# Mutating a nanobody against a glycosyl hydrolase family 2 sugar-binding domain protein

The target is a glycosyl hydrolases family 2 sugar binding domain-containing protein from unclassified Candidatus Puniceispirillum.

Target sequence, possibly a single domain: MSAETLIDVDGWATPPTLDTAVYPDPVGGWNLNVMTTNFTFDAAAAGLENVEGHGHAHVYVNGVKLGRVYGDWYHIGMLPLGRNDVSVSLYANDHSGLACDGIKITSSSTVIVEQ

Starting nanobody, numbered sequentially along the chain: QVKLEESGGGLVQAGGSLRLSCAASERIFSTRAVAWFRQAPGAEREFVAVINSSGVDTYYADSVKGRFTISRDNAKVTVYLQMNNLKREDTAVYFCAVGKTSTMRKKEEYYAYWGQGTQVTVSS

Here is the predicted structure of the unmutated complex.
């Protein structure tokens, strides 16, 4: 069953880009850096009408949504031992997923947690 | 300007495999998505596969999904296309292309630099 509406940003004047990286937190756990261009994080508008270039990101760990991201950094916390997939996708204010040229705007990282 | 050189093409029997390489002259390659396109004689050039700048995210044309694997080695400034279970319809000149951004795109207009192409011929 389809869960998401997608908006294709191909027609936008300046389509957004997305890059991410995951770093160990000095105290414990992991921190996610979210780097965008042509995109404004807009927490006050979440769930409201769309503004081109505004929205938020969703972070997923091993396919499970962990939360919404409205800024450059997100504290993931602890991750399970072994291989972890950390995936981030961009969303419009109305929670539609953003796609470029039919490809969802996503950036993924692999984190190996060892004991 | 970024110069791209494809290699690894050749003649192969149906069901066989080839690995294409695309080497770039400039490290700006490592900040960009890279795609493979192909063009059969008399046809329009078509999208095959794309990999984002980090090399973690990929997207494939339906006709090659499950048979082709795109990968990259940013330290060597090179992208690869592993082509398995080749079919006659895979016969084409294969081009690598470096995107204008880190984002994966299918349309040719989003690619700034193109190689000269390498011929892949699949015989039955």
């Amino acid at each position: 069953m389809s869960a998401e509406t997608l908006i294709d940003v191909d027609g936008w004047a300046t389509p957004p880009t997305l890059d991410t990286a995951v770093y160990p937190d000095p105290v414990g756990g992991w921190n996610l850096n979210v780097m965008t261009t042509n995109f404004t994080f807009d927490a006050a508008a979440a769930g409201l009408e769309n503004v081109e270039g505004h929205g938020h990101a969703h972070v997923y760990v091993n396919g499970v949504k962990l939360g919404r991201v409205y800024g450059d950094w997100y504290h993931i916390g602890m991750l399970p031992l072994g291989r972890n997939d950390v995936s981030v996708s961009l969303y419009a204010n109305d929670h539609s997923g953003l796609a470029c040229d039919g490809i969802k705007i996503t950036s993924s990282s692999t984190v190996i947690v060892e004991q | 300007q970024v110069k791209l050189e494809e290699s690894g093409g050749g003649l192969v029997q149906a069901g066989g495999s080839l690995r294409l390489s695309c080497a770039a002259s400039e490290r700006i390659f490592s900040t960009r998505a890279v795609a493979w396109f192909r063009q059969a004689p008399g046809a329009e050039r078509e999208f095959v596969a794309v990999i984002n700048s980090s090399g973690v995210d990929t997207y494939y044309a339906d006709s090659v999904k499950g048979r082709f694997t795109i990968s990259r080695d940013n330290a060597k400034v090179t992208v690869y296309l592993q082509m398995n279970n080749l079919k006659r319809e895979d016969t084409a000149v294969y081009f690598c292309a470096v995107g204008k951004t880190s984002t994966m795109r299918k349309k040719e207009e989003y690619y700034a630099y193109w190689g000269q192409g390498t011929q892949v011929t699949v015989s039955s």

However plausible they look, all the structures and binding effects here are computed predictions, not measurements.

## 1. Val56→Thr, Tyr59→Met and Ser102→Ala

Q: In the binder's CDR2, Val56 rests against target Ser108 and Tyr59 against target Ile103, while Ser102 in CDR3 hydrogen-bonds to target Asp19. What happens when they become threonine, methionine and alanine, respectively?

A: The modelled interaction gets much weaker, and the starting nanobody remains the working design. No reliable bound arrangement emerges. Alanine lacks the hydroxyl that bonded to Asp19, but any of the three mutations could be responsible.

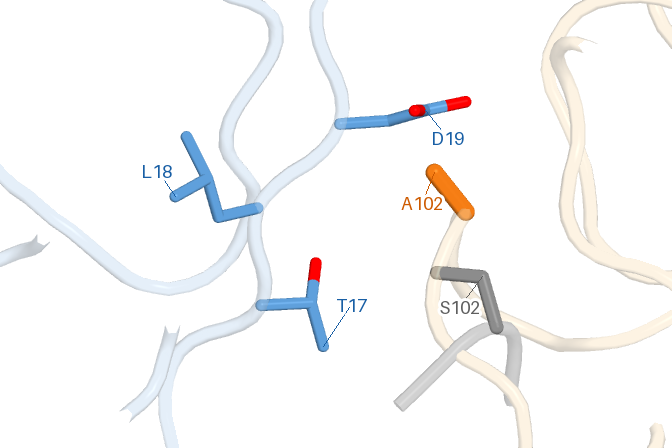
Ser102→Ala is shown with target Thr17, Leu18 and Asp19, with the old side chain gray, the new one orange and the target blue. Dashes in these pictures mark polar contacts in a single prediction; the text follows the consensus of the predictions, so the two can differ.

## 2. Arg105→Asn

Q: Binder Arg105, in CDR3, forms a salt bridge with target Asp10 and lies against target Cys100. How does asparagine fare here?

A: This variant is expected to be a far weaker binder and is dropped. Its placement on the target is uncertain. A short, neutral amide probably offers too little reach, and it cannot form a salt bridge.

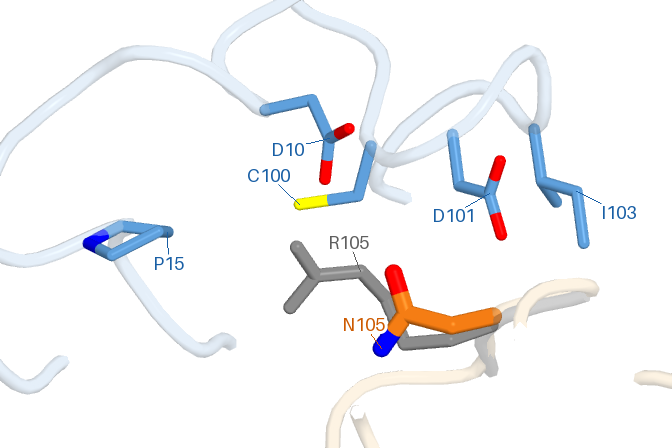
Arg105→Asn is laid onto the earlier design's pose, beside target Asp10, Pro15, Cys100, Asp101 and Ile103.

## 3. Ser54→Arg

Q: Ser54 in the binder's CDR2 only grazes target Ser108. What does a long, positive arginine do?

A: The mutation is predicted to be neutral and is not kept. Arg54 gains a salt bridge with target Asp19 and hydrogen bonds to target Ser107 and the Ser108 backbone. Meanwhile, binder Ser53 and Ser102 lose their bonds to Asp19, and binder Thr101 leaves target Thr17. The gains and losses appear to cancel.

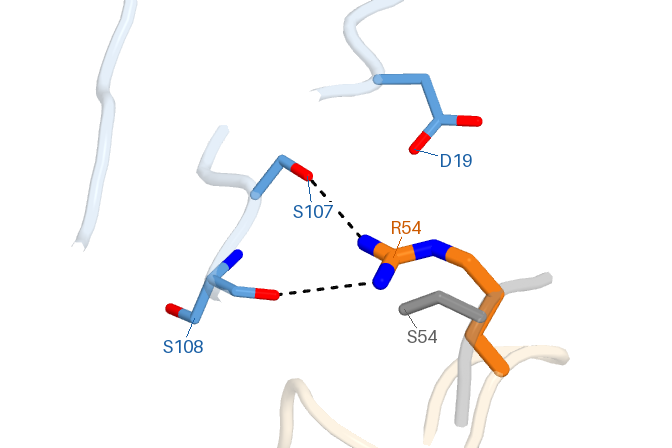
Ser54→Arg is shown with target Asp19, Ser107 and Ser108.

## 4. Val50→Tyr

Q: Binder Val50, in CDR2, makes only glancing contact with target Ile103. What follows from putting tyrosine there?

A: The variant is far inferior by the score, so valine stays. With no dependable model of the complex, the cause is unclear, though the large ring may crowd the neighbouring side chains around Ile103.

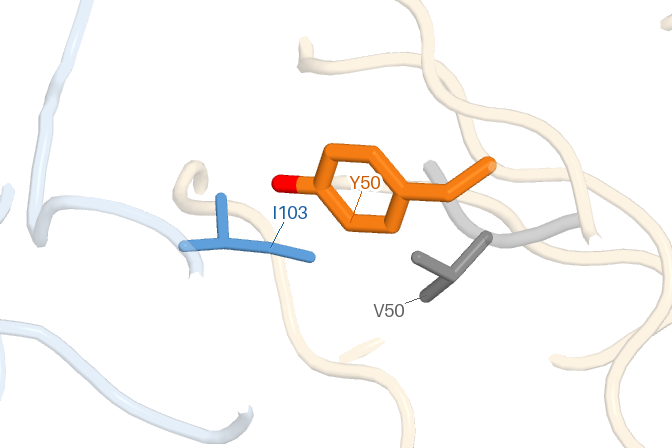
Val50→Tyr appears beside target Ile103.

## 5. Lys107→Tyr

Q: Lys107 in the binder's CDR3 forms a salt bridge with target Asp10. It also leans on target Asp101 and bonds to it through its own backbone. How does tyrosine compare?

A: Tyrosine is expected to reduce affinity greatly and is discarded. The binder can no longer be placed with confidence. A position between two aspartates plausibly calls for a flexible, positive side chain.

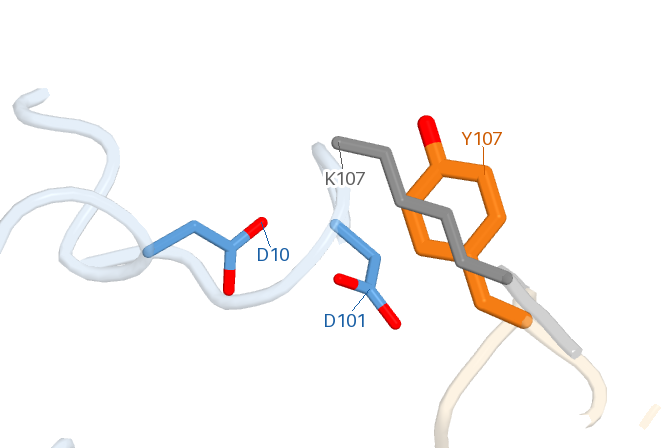
Lys107→Tyr is drawn with target Asp10 and Asp101.

## 6. Tyr110→Asn

Q: Binder Tyr110, in CDR3, hydrogen-bonds to target Asp10. What is the effect of the smaller asparagine?

A: The modelled interaction gets stronger, and Tyr110→Asn enters the working design. Asn110 has no lasting contact with the target, so the contacts do not explain the gain. An indirect effect on how this version of the loop settles is possible.

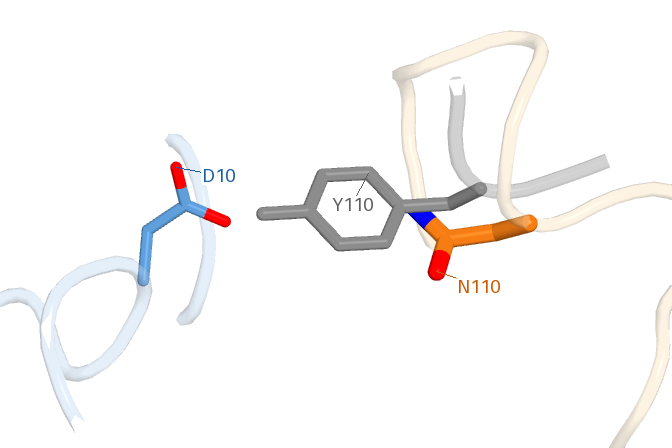
Tyr110→Asn is shown with target Asp10.

## 7. Ser102→Pro

Q: Ser102 in the binder's CDR3 hydrogen-bonds to target Asp19. What if it becomes proline?

A: The mutation is predicted to be strongly deleterious, and serine is retained. Pro102 merely brushes Asp19. Proline has neither a hydroxyl nor a backbone NH to donate, and it restricts the backbone, so both lost bonding and altered loop shape may contribute.

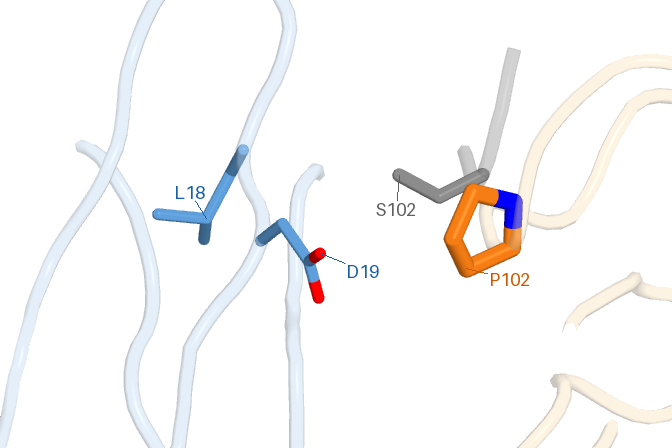
Ser102→Pro appears with target Leu18 and Asp19.

## 8. Ser30→Thr

Q: Binder Ser30, in CDR1, has no persistent contact with the target. What does threonine's extra methyl group do?

A: Predicted affinity is essentially unchanged, and the working design keeps serine. Thr30 does not engage the target either, which probably explains why this conservative mutation matters so little.

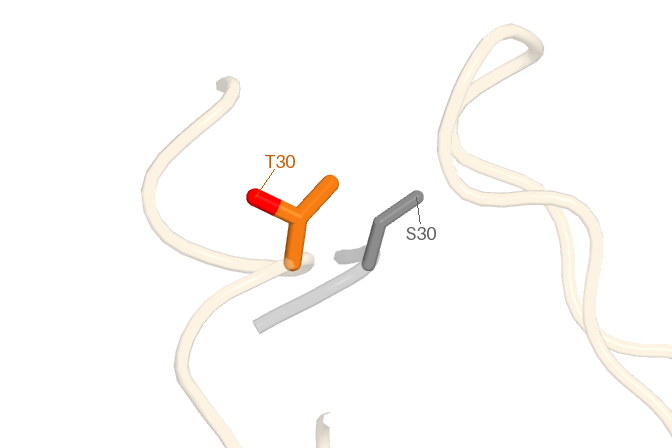
Ser30→Thr is shown with no target residue near enough to draw.

## 9. Thr101→Val, Arg105→Gly and Lys106→Ser

Q: In the working design's CDR3, Thr101 touches target Thr17, and Arg105, now without its salt bridge, touches target Cys100. Binder Lys106 lies along target Asp101 and Ile103 and bonds to the Asp101 backbone. How do valine, glycine and serine fare in their respective places?

A: They are expected to make a much weaker binder, and none is kept. Val101 still meets Thr17, but Gly105 only skims target Cys100, Asp101 and Ile103. Ser106 bonds to Asp101 through its own backbone, without the lysine's packing. Losing two long side chains is a likely cause, though the mutations are not separated.

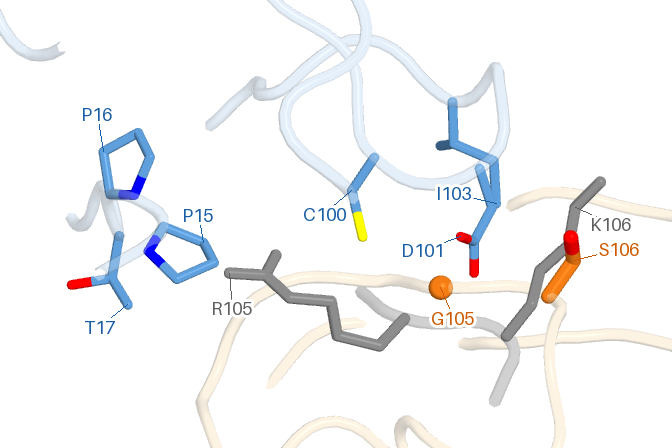
Arg105→Gly and Lys106→Ser are shown with target Pro15, Pro16, Thr17, Cys100, Asp101 and Ile103.

## 10. Val50→Ile, Asp57→Gly and Lys107→Ile

Q: Binder Val50 grazes target Ile103. Asp57, also in CDR2, sits against target Ser107 and Ser108, bonding to the latter's side chain and backbone. Binder Lys107 pairs with target Asp10 and touches target Asp101. What comes of isoleucine at 50 and 107 with glycine at 57?

A: The modelled interaction becomes far weaker, and the working design stands. No trustworthy pose is found. Removing polar anchors from both CDR2 and CDR3 could account for this, but each mutation's share is unknown.

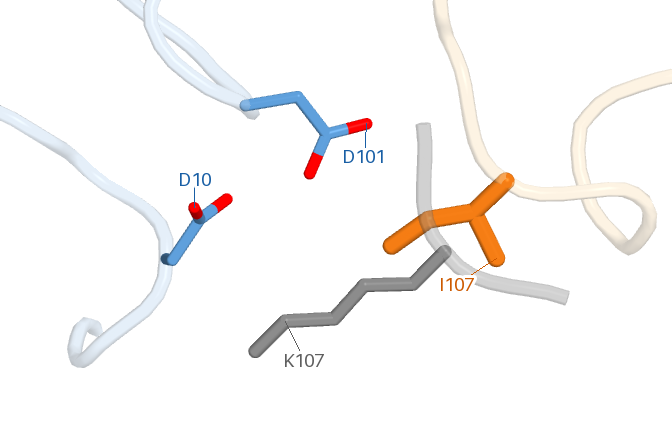
Lys107→Ile is drawn beside target Asp10 and Asp101.

## 11. Lys106→Pro

Q: Binder Lys106, in CDR3, contacts target Asp101 and Ile103 and hydrogen-bonds to the Asp101 backbone. What does proline do here?

A: It is expected to reduce affinity sharply, so lysine stays. Pro106 still touches both residues, but the hydrogen bond disappears, as does the salt bridge from binder Lys107 to target Asp10. The rigid ring may reshape the loop enough to displace its neighbour.

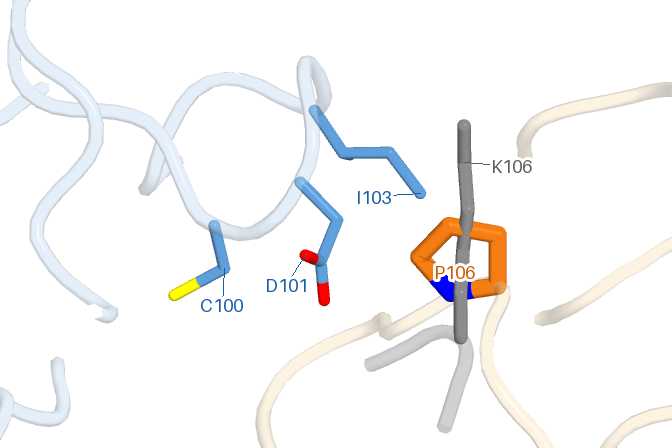
Lys106→Pro appears with target Cys100, Asp101 and Ile103.

## 12. Asp57→Glu

Q: Binder Asp57 lies against target strand residues Ser107 and Ser108, hydrogen-bonding to Ser108. What happens with glutamate, which has the same charge and an extra methylene?

A: By the score, this variant is far inferior, and it is set aside. Glu57 keeps those contacts and also reaches target Thr106, while binder Thr101 loses target Thr17. The contacts hardly explain so large a drop. Perhaps the longer side chain makes the same bonds only under strain.

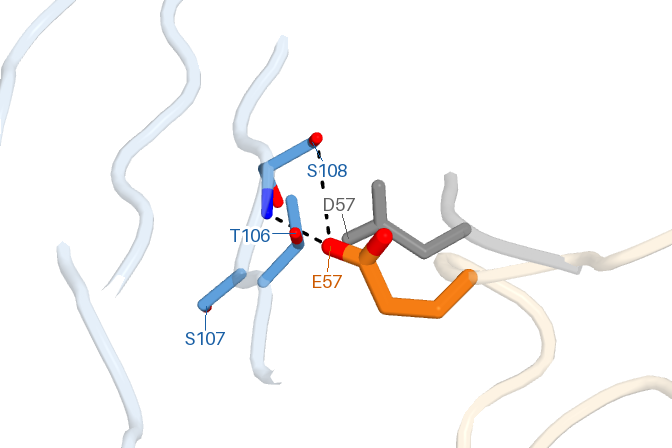
Asp57→Glu is shown with target Thr106, Ser107 and Ser108.

## 13. Asp57→Asn

Q: What if binder Asp57, with its hydrogen bonds to target Ser108, becomes the similarly sized but uncharged asparagine?

A: This mutation is predicted to be highly deleterious, and aspartate remains. The complex has no well-defined arrangement. Asparagine replaces an accepting oxygen with a donating NH2 group. Taken with the glutamate result, this suggests that the site needs a carboxylate at aspartate's reach.

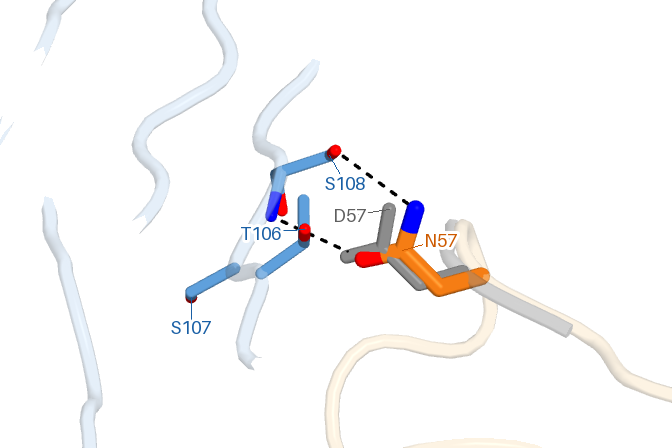
Asp57→Asn is drawn against target Thr106, Ser107 and Ser108.

## 14. Val56→Ala, Asp57→Gly and Ser102→Ala

Q: Binder Val56 touches target Ser108, binder Asp57 bonds to it, and binder Ser102 bonds to target Asp19. How does the design respond to alanine, glycine and alanine at these positions?

A: A much weaker binder is expected, and the variant is dropped. The nanobody shifts on the target. Ala56 makes a backbone-to-backbone bond with Ser108, Gly57 just reaches target Thr106, and Ala102 has no stable partner.

Binder Thr103 and Lys106 gain contact with target Cys100 and Gly102, respectively. However, binder Thr101 leaves target Thr17, Lys106 loses its bond to the target Asp101 backbone, and Lys107 loses its salt bridge to target Asp10. The new contacts apparently cannot replace the old anchors.

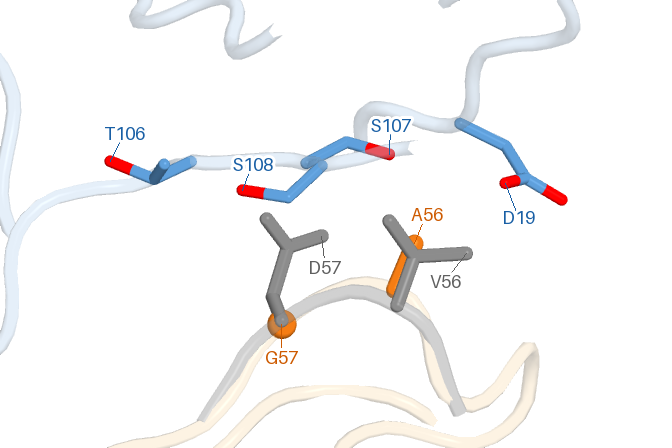
Val56→Ala and Asp57→Gly are shown with the old binder laid onto the new pose, near target Asp19, Thr106, Ser107 and Ser108.

## 15. Tyr59→Gln

Q: Tyr59 in the binder's CDR2 rests on target Ile103. How does glutamine compare?

A: The modelled interaction gets weaker, so tyrosine is kept. Gln59 still contacts Ile103, but binder Lys106 loses its bond to the target Asp101 backbone. A broad aromatic ring probably covers the hydrophobic isoleucine better than a flexible amide does.

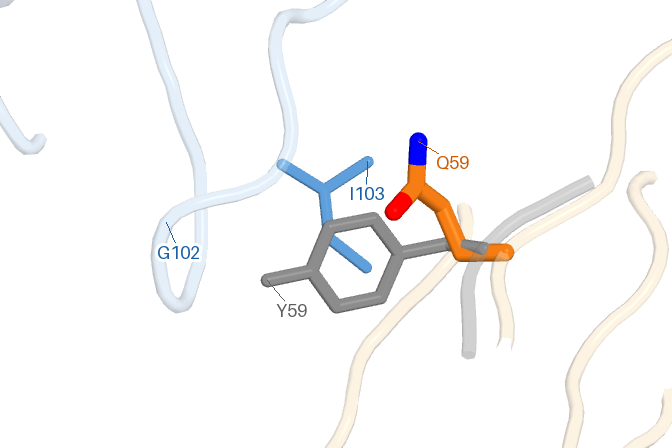
Tyr59→Gln appears with target Gly102 and Ile103.

## 16. Arg105→Lys

Q: Binder Arg105, in CDR3, lies against target Cys100. What is the effect of lysine, which is also positive?

A: The mutation is expected to reduce affinity greatly and is not adopted. Lys105 still touches Cys100, so the contacts leave the loss unexplained. Charge alone seems insufficient, and arginine's length and flat guanidinium group may be what fits.

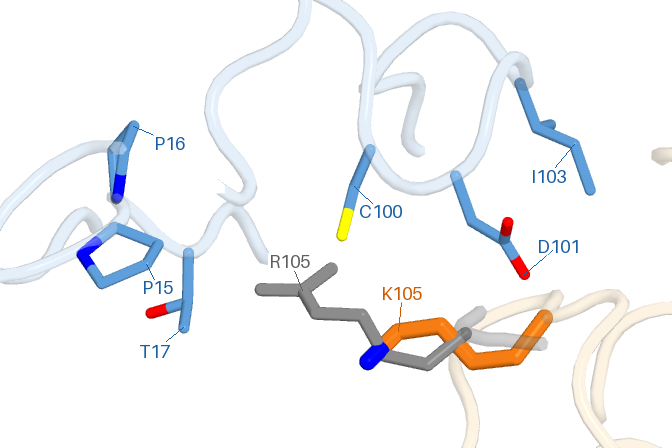
Arg105→Lys is shown among target Pro15, Pro16, Thr17, Cys100, Asp101 and Ile103.

## 17. Phe29→Leu, Thr101→Ser and Glu109→Lys

Q: Binder Phe29 in CDR1 and Glu109 in CDR3 have no regular target contact, while binder Thr101 touches target Thr17. What happens with leucine at 29, serine at 101 and lysine at 109?

A: The variant is superior by the score, and all three mutations join the working design. Leu29 stays off the target, and Ser101 only brushes Thr17. Lys109 forms a salt bridge with target Asp10, which binder Lys107 now also presses against. Swapping a negative charge for a positive one near an aspartate is a plausible reason, but no variant tests it alone.

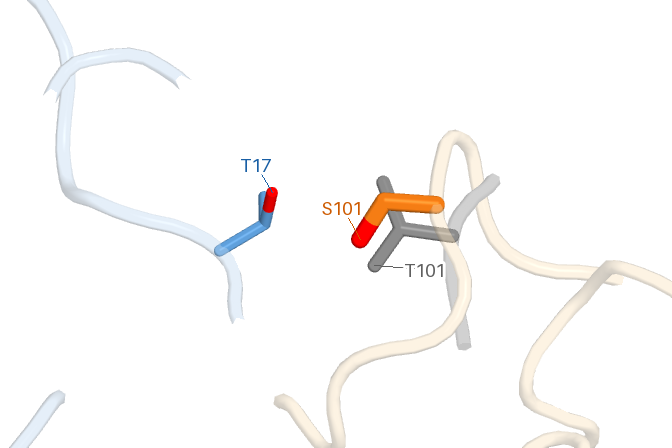
Thr101→Ser is drawn beside target Thr17.

## 18. Asn110→Tyr

Q: Binder Asn110, in CDR3, makes no sustained target contact. What happens if it reverts to the original tyrosine?

A: The reversal is predicted to be beneficial and is carried forward. Tyr110 again hydrogen-bonds to target Asp10, and now also nestles against target Pro15 and Cys100. It lacks that packing in the starting design, where asparagine is favored. The three intervening mutations may let the ring sit differently, so a residue's value can depend on its surroundings.

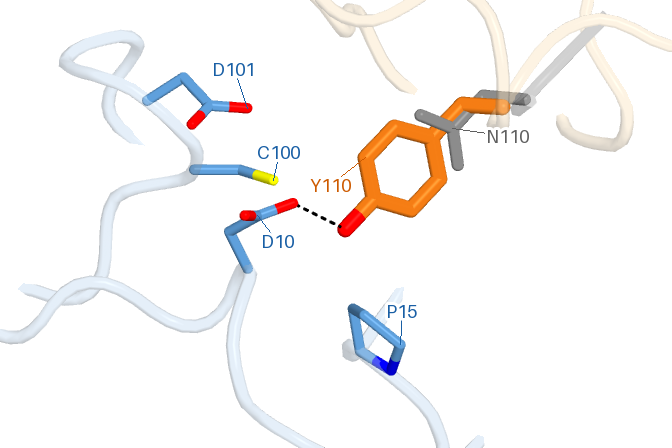
Asn110→Tyr appears with target Asp10, Pro15, Cys100 and Asp101.

## 19. Ser54→Gly, Tyr59→Thr and Lys109→Ser

Q: Binder Ser54 skims target Ser108, binder Tyr59 covers target Ile103, and binder Lys109 pairs with target Asp10. How do glycine, threonine and serine fare in their places?

A: The modelled interaction gets far weaker, and the working design is unchanged. Thr59 still meets Ile103, but Gly54 and Ser109 hold no target contact. The backbones of binder Lys106 and Lys107 gain bonds to target Asp101. However, binder Thr103 leaves target Thr17, and Asp10 loses its packing with Lys107 and its bond from binder Tyr110. A thinner network around Asp10 may contribute, as may the missing ring at 59.

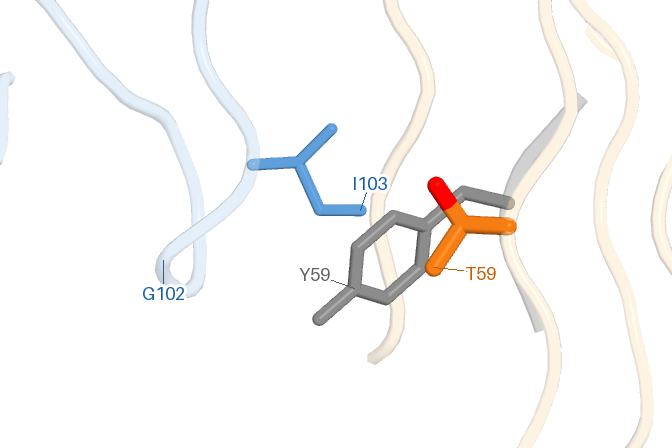
Tyr59→Thr is shown with target Gly102 and Ile103.

## What this target wants from a binder

The best design is variant 18, which is far superior to the start by the score and has a confidently predicted interface. It carries Phe29→Leu, Thr101→Ser and Glu109→Lys, with Tyr110 restored.

Final sequence: QVKLEESGGGLVQAGGSLRLSCAASERILSTRAVAWFRQAPGAEREFVAVINSSGVDTYYADSVKGRFTISRDNAKVTVYLQMNNLKREDTAVYFCAVGKSSTMRKKEKYYAYWGQGTQVTVSS

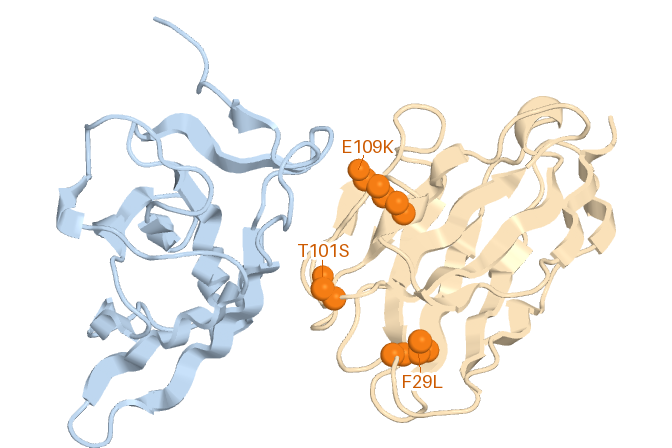
The whole final complex is shown with the target pale blue, the binder pale orange and the side chains that differ from the start as orange spheres.

The predictions favor a positive CDR3 facing target Asp10 and Asp101. Binder Lys107 forms salt bridges with both, Lys109 pairs with Asp10, and Lys106 bonds to the Asp101 backbone. Position 105 prefers arginine, which lies on target Cys100 and bonds to the backbone of target Pro16. Tyrosine is favored at 110 in the setting where its ring also packs against the target.

Along the target's strands, the predictions favor short polar side chains. Binder Asp57 bonds to target Ser108, binder Ser102 to target Asp19, and binder Thr103 to the backbone of target Leu18. Binder Val56 adds packing at Ser108, while binder Tyr59 and Met104 give target Ile103 hydrophobic cover. Thr103 and Met104 are never mutated, so their roles rest on contacts alone.

The predictions disfavor proline at binder positions 102 and 106, a bulky ring at 50, loss of the ring at 59 and uncharged replacements at 107. Even the conservative Asp57→Glu, Asp57→Asn and Arg105→Lys are expected to reduce affinity greatly, which suggests that these sites need a particular side-chain shape as well as a suitable charge.